# Mutating a minibinder against an archaeal acetyltransferase

The binder covers a patch of ribosomal-protein-alanine N-acetyltransferase from a Hadesarchaea archaeon. This surface comprises a helix, the proline-rich loop before it, several strands and a tyrosine-rich loop.

Target sequence: MVVVKEIKVINLKEEDLQEVMELGYKCFPDPYPLSLLEHLYKSDPQGFFGVKMDGKLVGYLICTMRWGGIGHILSIAVDPEYRRRGVGRALIQRALERLRKEGATAVRLEARKSNLGARAFYSVLGFKEERELPHYYEDGETAVLMWYTYPT

Starting minibinder, 63 residues: MSLYNQLKIIVKSVIKRFKEAGRGDAPMNTLVKEAGRVARKQGIEDTRDARVMVRVLLKELRD

The two are predicted to dock like this:
Amino acid sequence: MVVVKEIKVINLKEEDLQEVMELGYKCFPDPYPLSLLEHLYKSDPQGFFGVKMDGKLVGYLICTMRWGGIGHILSIAVDPEYRRRGVGRALIQRALERLRKEGATAVRLEARKSNLGARAFYSVLGFKEERELPHYYEDGETAVLMWYTYPT
Amino acid sequence: MSLYNQLKIIVKSVIKRFKEAGRGDAPMNTLVKEAGRVARKQGIEDTRDARVMVRVLLKELRD
Repeated sequence: MVVVKEIKVINLKEEDLQEVMELGYKCFPDPYPLSLLEHLYKSDPQGFFGVKMDGKLVGYLICTMRWGGIGHILSIAVDPEYRRRGVGRALIQRALERLRKEGATAVRLEARKSNLGARAFYSVLGFKEERELPHYYEDGETAVLMWYTYPT
Repeated sequence: MSLYNQLKIIVKSVIKRFKEAGRGDAPMNTLVKEAGRVARKQGIEDTRDARVMVRVLLKELRD
């Protein structure tokens, strides 16, 4: 018999932000510094989600409400050694659930144009590509703006 | 005042100036450059952390 562990998504606490920063450094060239994470957390502590395995943070998602009813996913990371285990899907689904409860009618994110894996991942989860934002990232790369619209 | 809040004031002023000049759709990197220029004139060191904060602020305040 094969036992499939469920992915448990938790609300992060302020003391978790150091691990969020460290995981961001592992995953991104321009991770959020701790002081920015602290500011974002104080502004919306309910928008910080994580997954821990064996007491280690292996994934996080930061989201918030913007512009009078739009959810915005600011950052999502999954430890490279824990990818393709459903962590990213669980984080996104939890964020979409919370943002809907907060009154969001749609949720947006940005992805690097070259990151075909992330774009495919978000598309499978129901995000649709809307347009490109040239010269968006520090290295000059184009972002793809993607939207999720809740079913009516 | 925290660095984030100092940069927020700068970013708001840069967004306003660009909108008033008919350039409200300028690329992200153009706004980041100008915010950096203003920040340096105010004695704020040009660090990667500061640039990341500026980008997050622009995401929030521009749209």

Nothing here is measured: all structures and outcomes are computed predictions. Each mutant is compared with the parent sequence, the best design so far. Mutated positions are the binder's, and the residues they contact are the target's.

## R48->K + M53->K

In the binder's third helix, R48 hydrogen-bonds to the backbone of target P29, and M53 rests on L36. The mutant is predicted to impair binding severely. K48 keeps its bond, while K53 adds one to S35. Placing a charge against greasy L36 may be the cost.

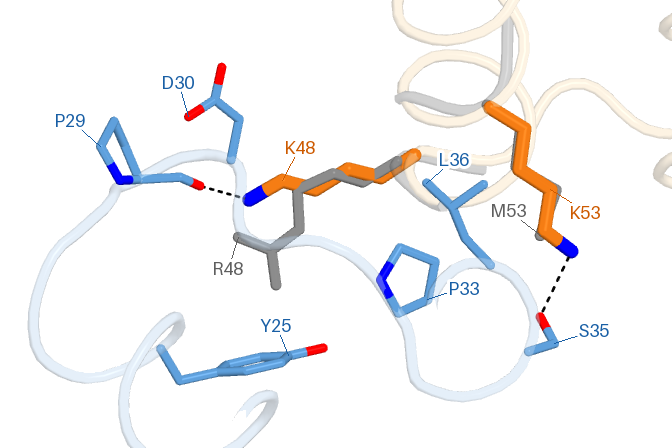
M53->K and R48->K near target P29, S35 and L36, with old side chains gray, new ones orange and target residues blue. Each close-up shows one of several predicted models, with close polar atoms joined by dashes; the text counts only contacts that most of the models share.

## Y4->W + V52->F

Y4, in the first helix, lies against L36 and H39; V52, in the third, nestles among D30, Y32 and P33. Predicted binding is greatly impaired, and no reliable pose emerges. Either larger side chain could crowd its site.

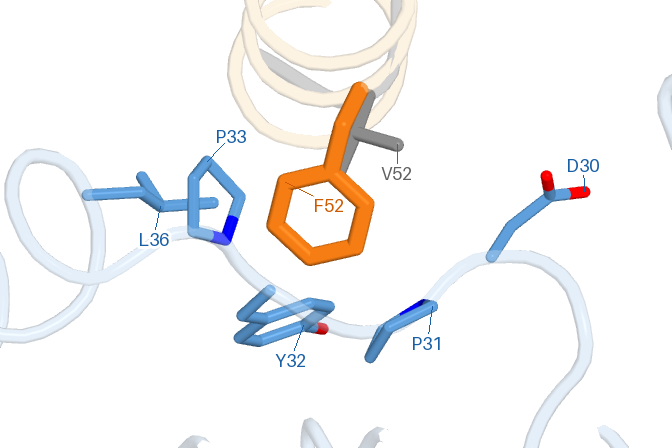
V52->F laid onto the parent's pose, beside target D30, Y32 and P33.

## N29->F + V56->M

Binder N29, in the second helix, hydrogen-bonds to the backbone of H135 and Y137, while V56 touches Y32 and L36. The pair is predicted to impair binding. M56 additionally reaches L40 and L74, but F29 cannot make asparagine's side-chain bonds, a loss that may outweigh the extra packing.

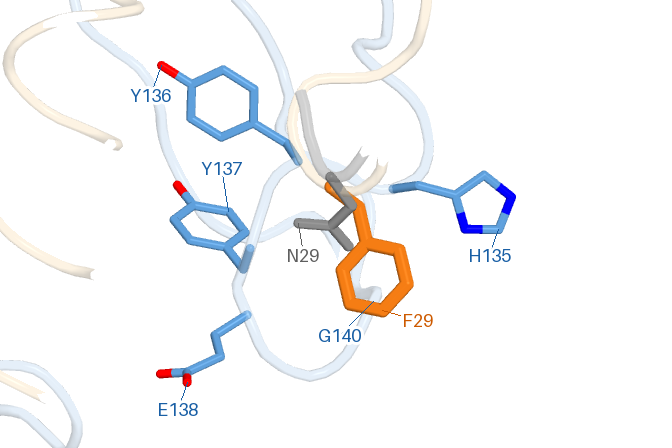
N29->F beside target H135, Y137 and E138.

## N5->Y + M53->W

N5, in the first helix, has no lasting contact, and M53 meets L36. The prediction is a large impairment of binding. Y5 stays unengaged, while W53 spreads over S35, L36 and H39. Binder Y4 loses L36, suggesting that the bulky indole displaces neighbours.

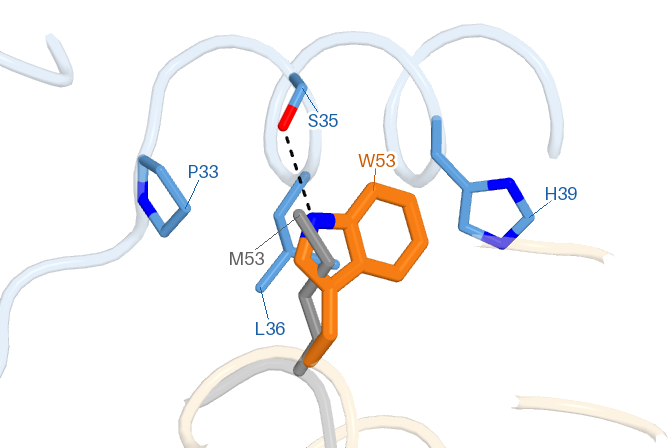
M53->W against target S35, L36 and H39.

## K59->R + D63->E

K59, late in the third helix, lies against H72 and Y136. D63, at the binder's tip, touches W67 and forms a salt bridge with R108. These mutations are predicted to improve binding, and both enter the parent sequence. E63 keeps the same partners. R59 adds hydrogen bonds to Y32 and the L74 backbone, plus a salt bridge with E110, so its broad guanidinium group plausibly contributes.

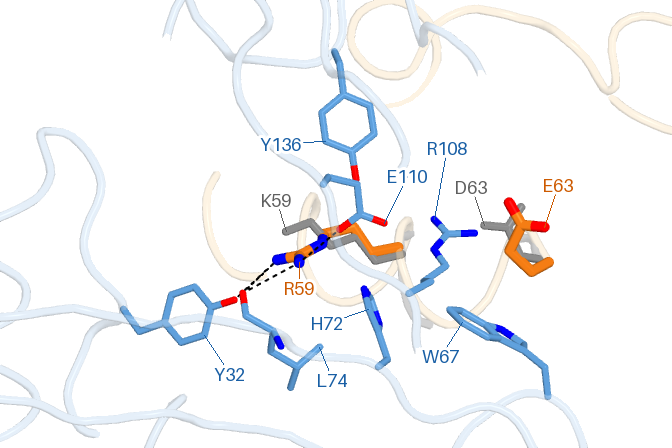
K59->R and D63->E among target Y32, W67, L74, R108 and E110.

## Y4->L + R48->P

Y4 covers L36 and H39, whereas R48 now only grazes P29. Binding is predicted to be impaired. L4 retains both partners, but P48 has none, and binder M53 shifts from L36 to P33. Proline may disturb the third helix, or leucine may cover its patch less well.

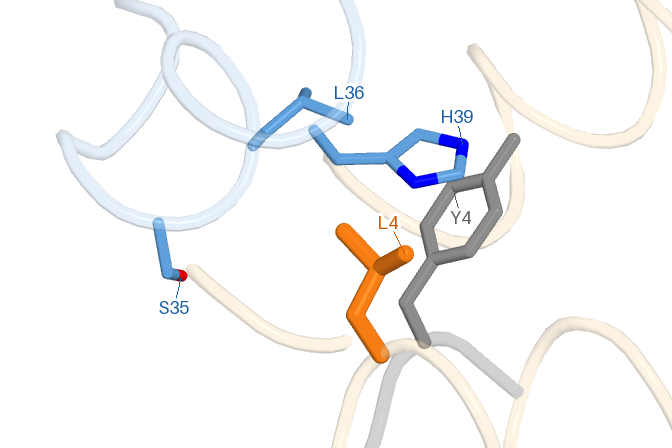
Y4->L beside target L36 and H39.

## M28->F + V52->D

M28, in the second helix, leans on Y136, and V52 sits against D30, Y32 and P33. Modelled binding is heavily impaired, with no trustworthy placement. An aspartate beside target D30 could be repelled, though the ring at 28 may also fit poorly.

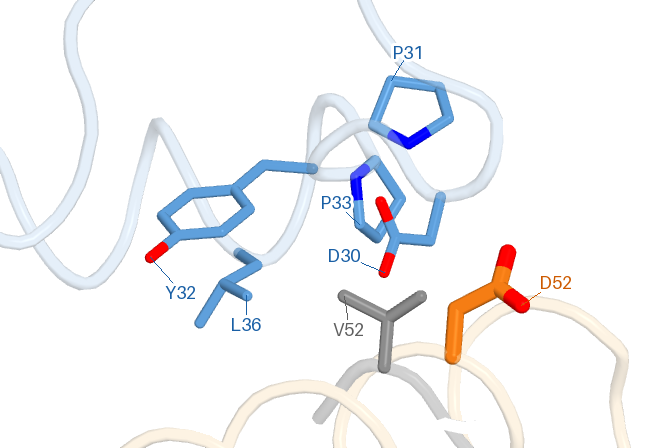
V52->D near target D30, Y32 and P33.

## N29->H + R59->F

Binder N29 bonds to the backbone of H135 and Y137; R59 links Y32, L74 and E110. This mutant is predicted to impair binding sharply and yields no dependable pose. Two polar networks are altered together, and rigid rings may suit neither site.

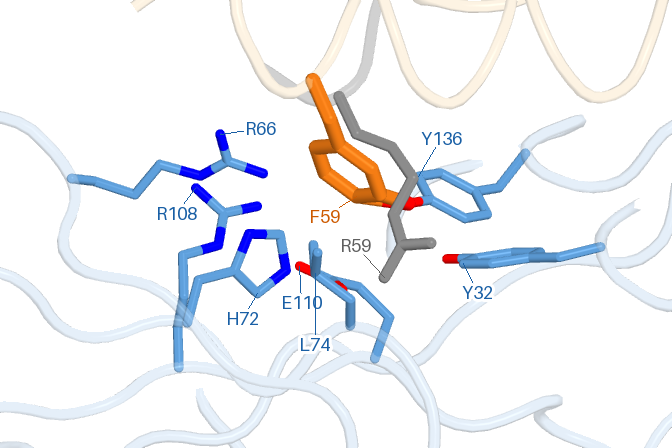
R59->F among target Y32, L74, E110 and Y136.

## D49->F + M53->E

Along the third helix, D49 touches P33 and M53 touches L36. A major impairment of binding is predicted, leaving the pose uncertain. Charge beside L36 is again a possible cause, as is bulk against P33.

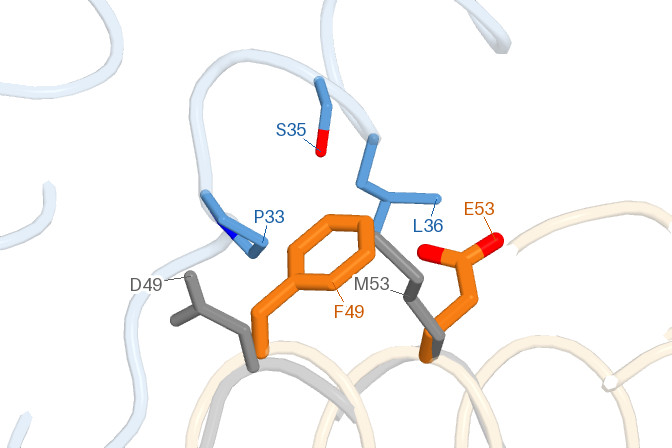
D49->F and M53->E laid onto the parent's pose, near target P33 and L36.

## R59->I + E63->H

R59 and E63 form salt bridges with E110 and R108, respectively. Predicted binding is essentially unchanged, and the parent sequence stays. Both bridges disappear, but I59 settles against W67 and Y136, and H63 against W67. Nonpolar packing may compensate, so these charges appear dispensable.

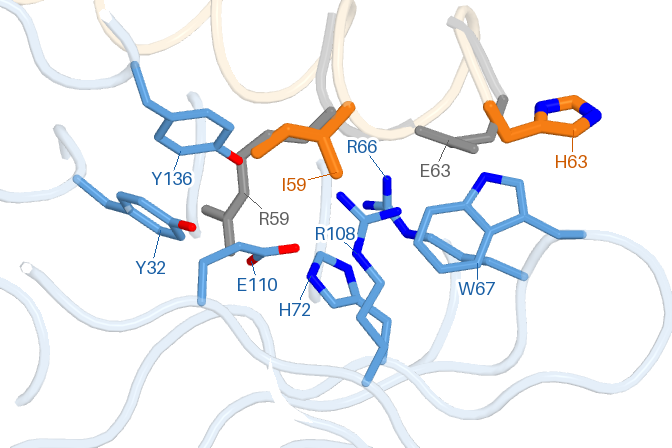
R59->I and E63->H near target W67, R108, E110 and Y136.

## R51->L + M53->Q

R51, in the third helix, pairs with the charge of E138, while M53 contacts L36. The mutations are predicted to impair binding greatly, and no convincing complex forms. Leucine cannot make the salt bridge, and glutamine brings polarity to a nonpolar contact; either could matter.

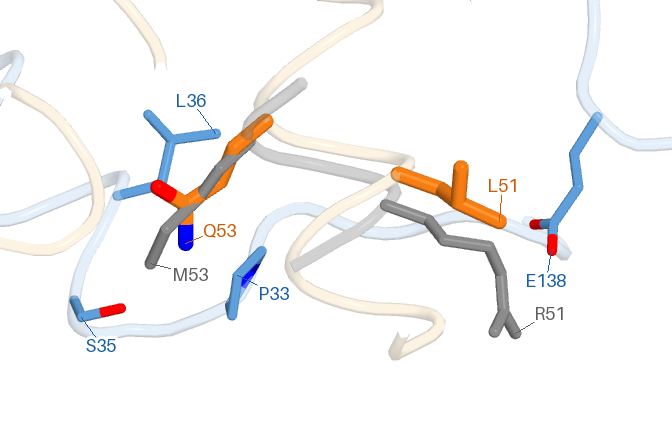
R51->L and M53->Q with target E138 and L36.

## M28->I + E60->Y

M28 rests on Y136. E60, ending the third helix, touches R66 and bonds through its backbone to W67. Binding is expected to be strongly impaired. I28 still meets Y136, but Y60 trades both partners for T64. The ring may fit these strands badly, although branching at 28 could also hurt.

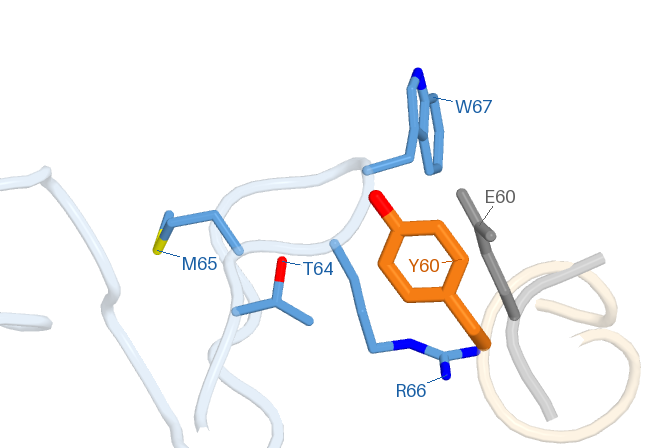
E60->Y beside target T64, R66 and W67.

## R55->K + V56->T

Midway along the third helix, R55 bonds to the Y136 backbone and touches E138, while V56 meets Y32 and L36. The change is predicted to impair binding. K55 keeps the bond but leaves E138, and T56 loses Y32. A shorter cation and a hydroxyl in a greasy site may each weaken the fit.

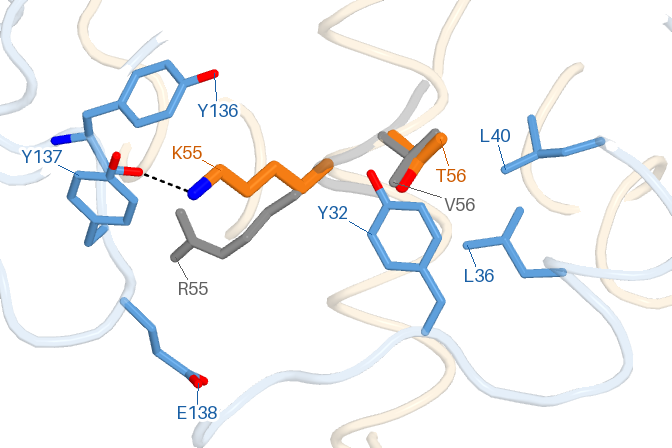
R55->K and V56->T among target Y32, L36, Y136 and E138.

## M28->Q + R55->V

Both old residues engage Y136, M28 by packing and R55 through a hydrogen bond to its backbone. Predicted binding suffers a severe impairment, without a credible pose. Valine cannot supply that bond, and glutamine is probably a poorer partner for the ring.

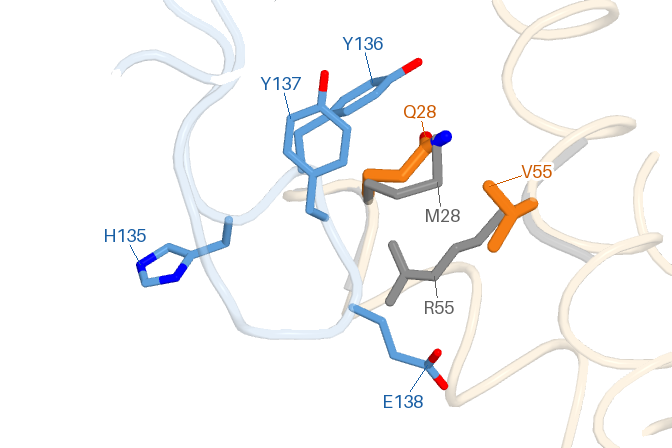
M28->Q and R55->V beside target Y136 and E138.

## M28->L + R55->V

The same two contacts with Y136 are altered, with position 28 staying hydrophobic. This too is predicted to impair binding greatly, and the pose remains unresolved. Suspicion falls on the shared R55->V, but neither mutant preserves M28, so the cause is not isolated.

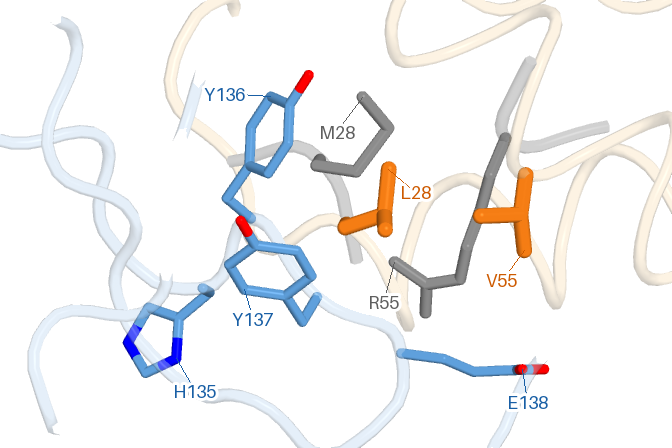
M28->L and R55->V near target Y136 and E138.

## N5->E + D46->F

N5 now just brushes H39, and D46, in the loop before the third helix, has no steady partner. Together the mutations are predicted to improve binding, and both join the parent sequence. Neither new residue holds a target contact, although binder R59 gains a bond to the I73 backbone. The contacts do not readily explain the gain.

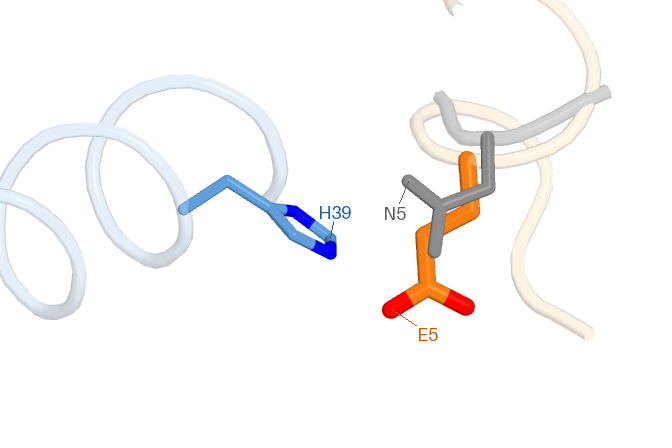
N5->E near target H39.

## R48->K + E60->M

R48 bonds to the backbone of target P29. In the current parent sequence, E60 touches T64 and L74 and hydrogen-bonds to H72. An improvement in binding is predicted, and both mutations are kept. K48 preserves its bond, M60 lies against L40 and L74, and binder R55 gains a salt bridge with E138. Flexible, nonpolar methionine probably suits these leucines better than glutamate. The result also points to M53->K as the likelier liability in the first mutant.

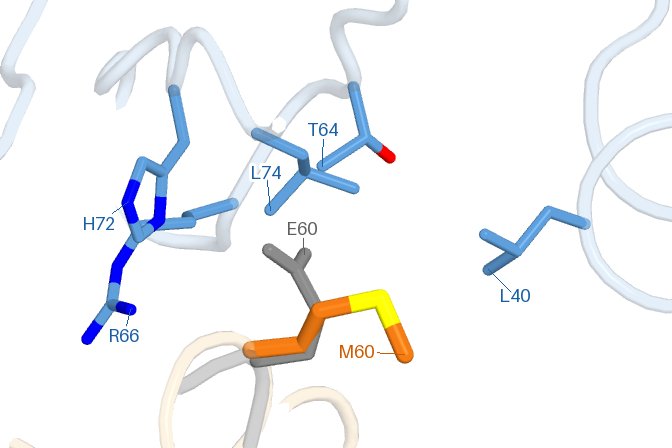
E60->M among target L40, H72 and L74.

## What the target wants from a binder

The best design carries N5->E + D46->F + R48->K + K59->R + E60->M + D63->E. It is predicted to improve binding greatly over the start, with a confidently modelled interface.

Final sequence: MSLYEQLKIIVKSVIKRFKEAGRGDAPMNTLVKEAGRVARKQGIEFTKDARVMVRVLLRMLRE

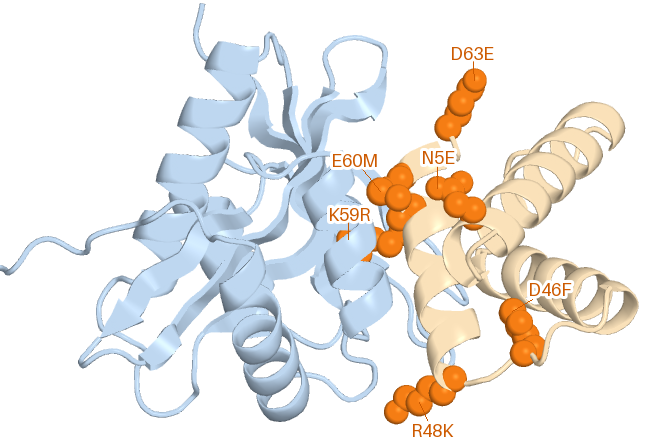
The final complex, target pale blue and binder pale orange, with side chains that differ from the start as orange spheres.

Because mutations come in pairs, preferences at single positions are inferences. The predictions favor a nonpolar face on the binder's third helix: compact valines at 52 and 56 against target Y32, P33 and L36, and methionines at 53 and 60 against L36, L40 and L74. Binder Y4 extends this cover to H39.

At the target's tyrosine-rich loop, they favor binder M28 against Y136, N29 bonding to the backbone of H135 and Y137, and arginines at 51 and 55 facing E138. Arginine suits position 59, near target Y32 and E110, although isoleucine is tolerated alongside H63. Lysine at 48 maintains the bond to target P29.

The predictions discourage charged or polar replacements at 52, 53 and 56, aromatic rings at 29, 52, 53, 59 and 60, proline at 48, and shortening R55. Extra contacts alone do not ensure better predicted binding.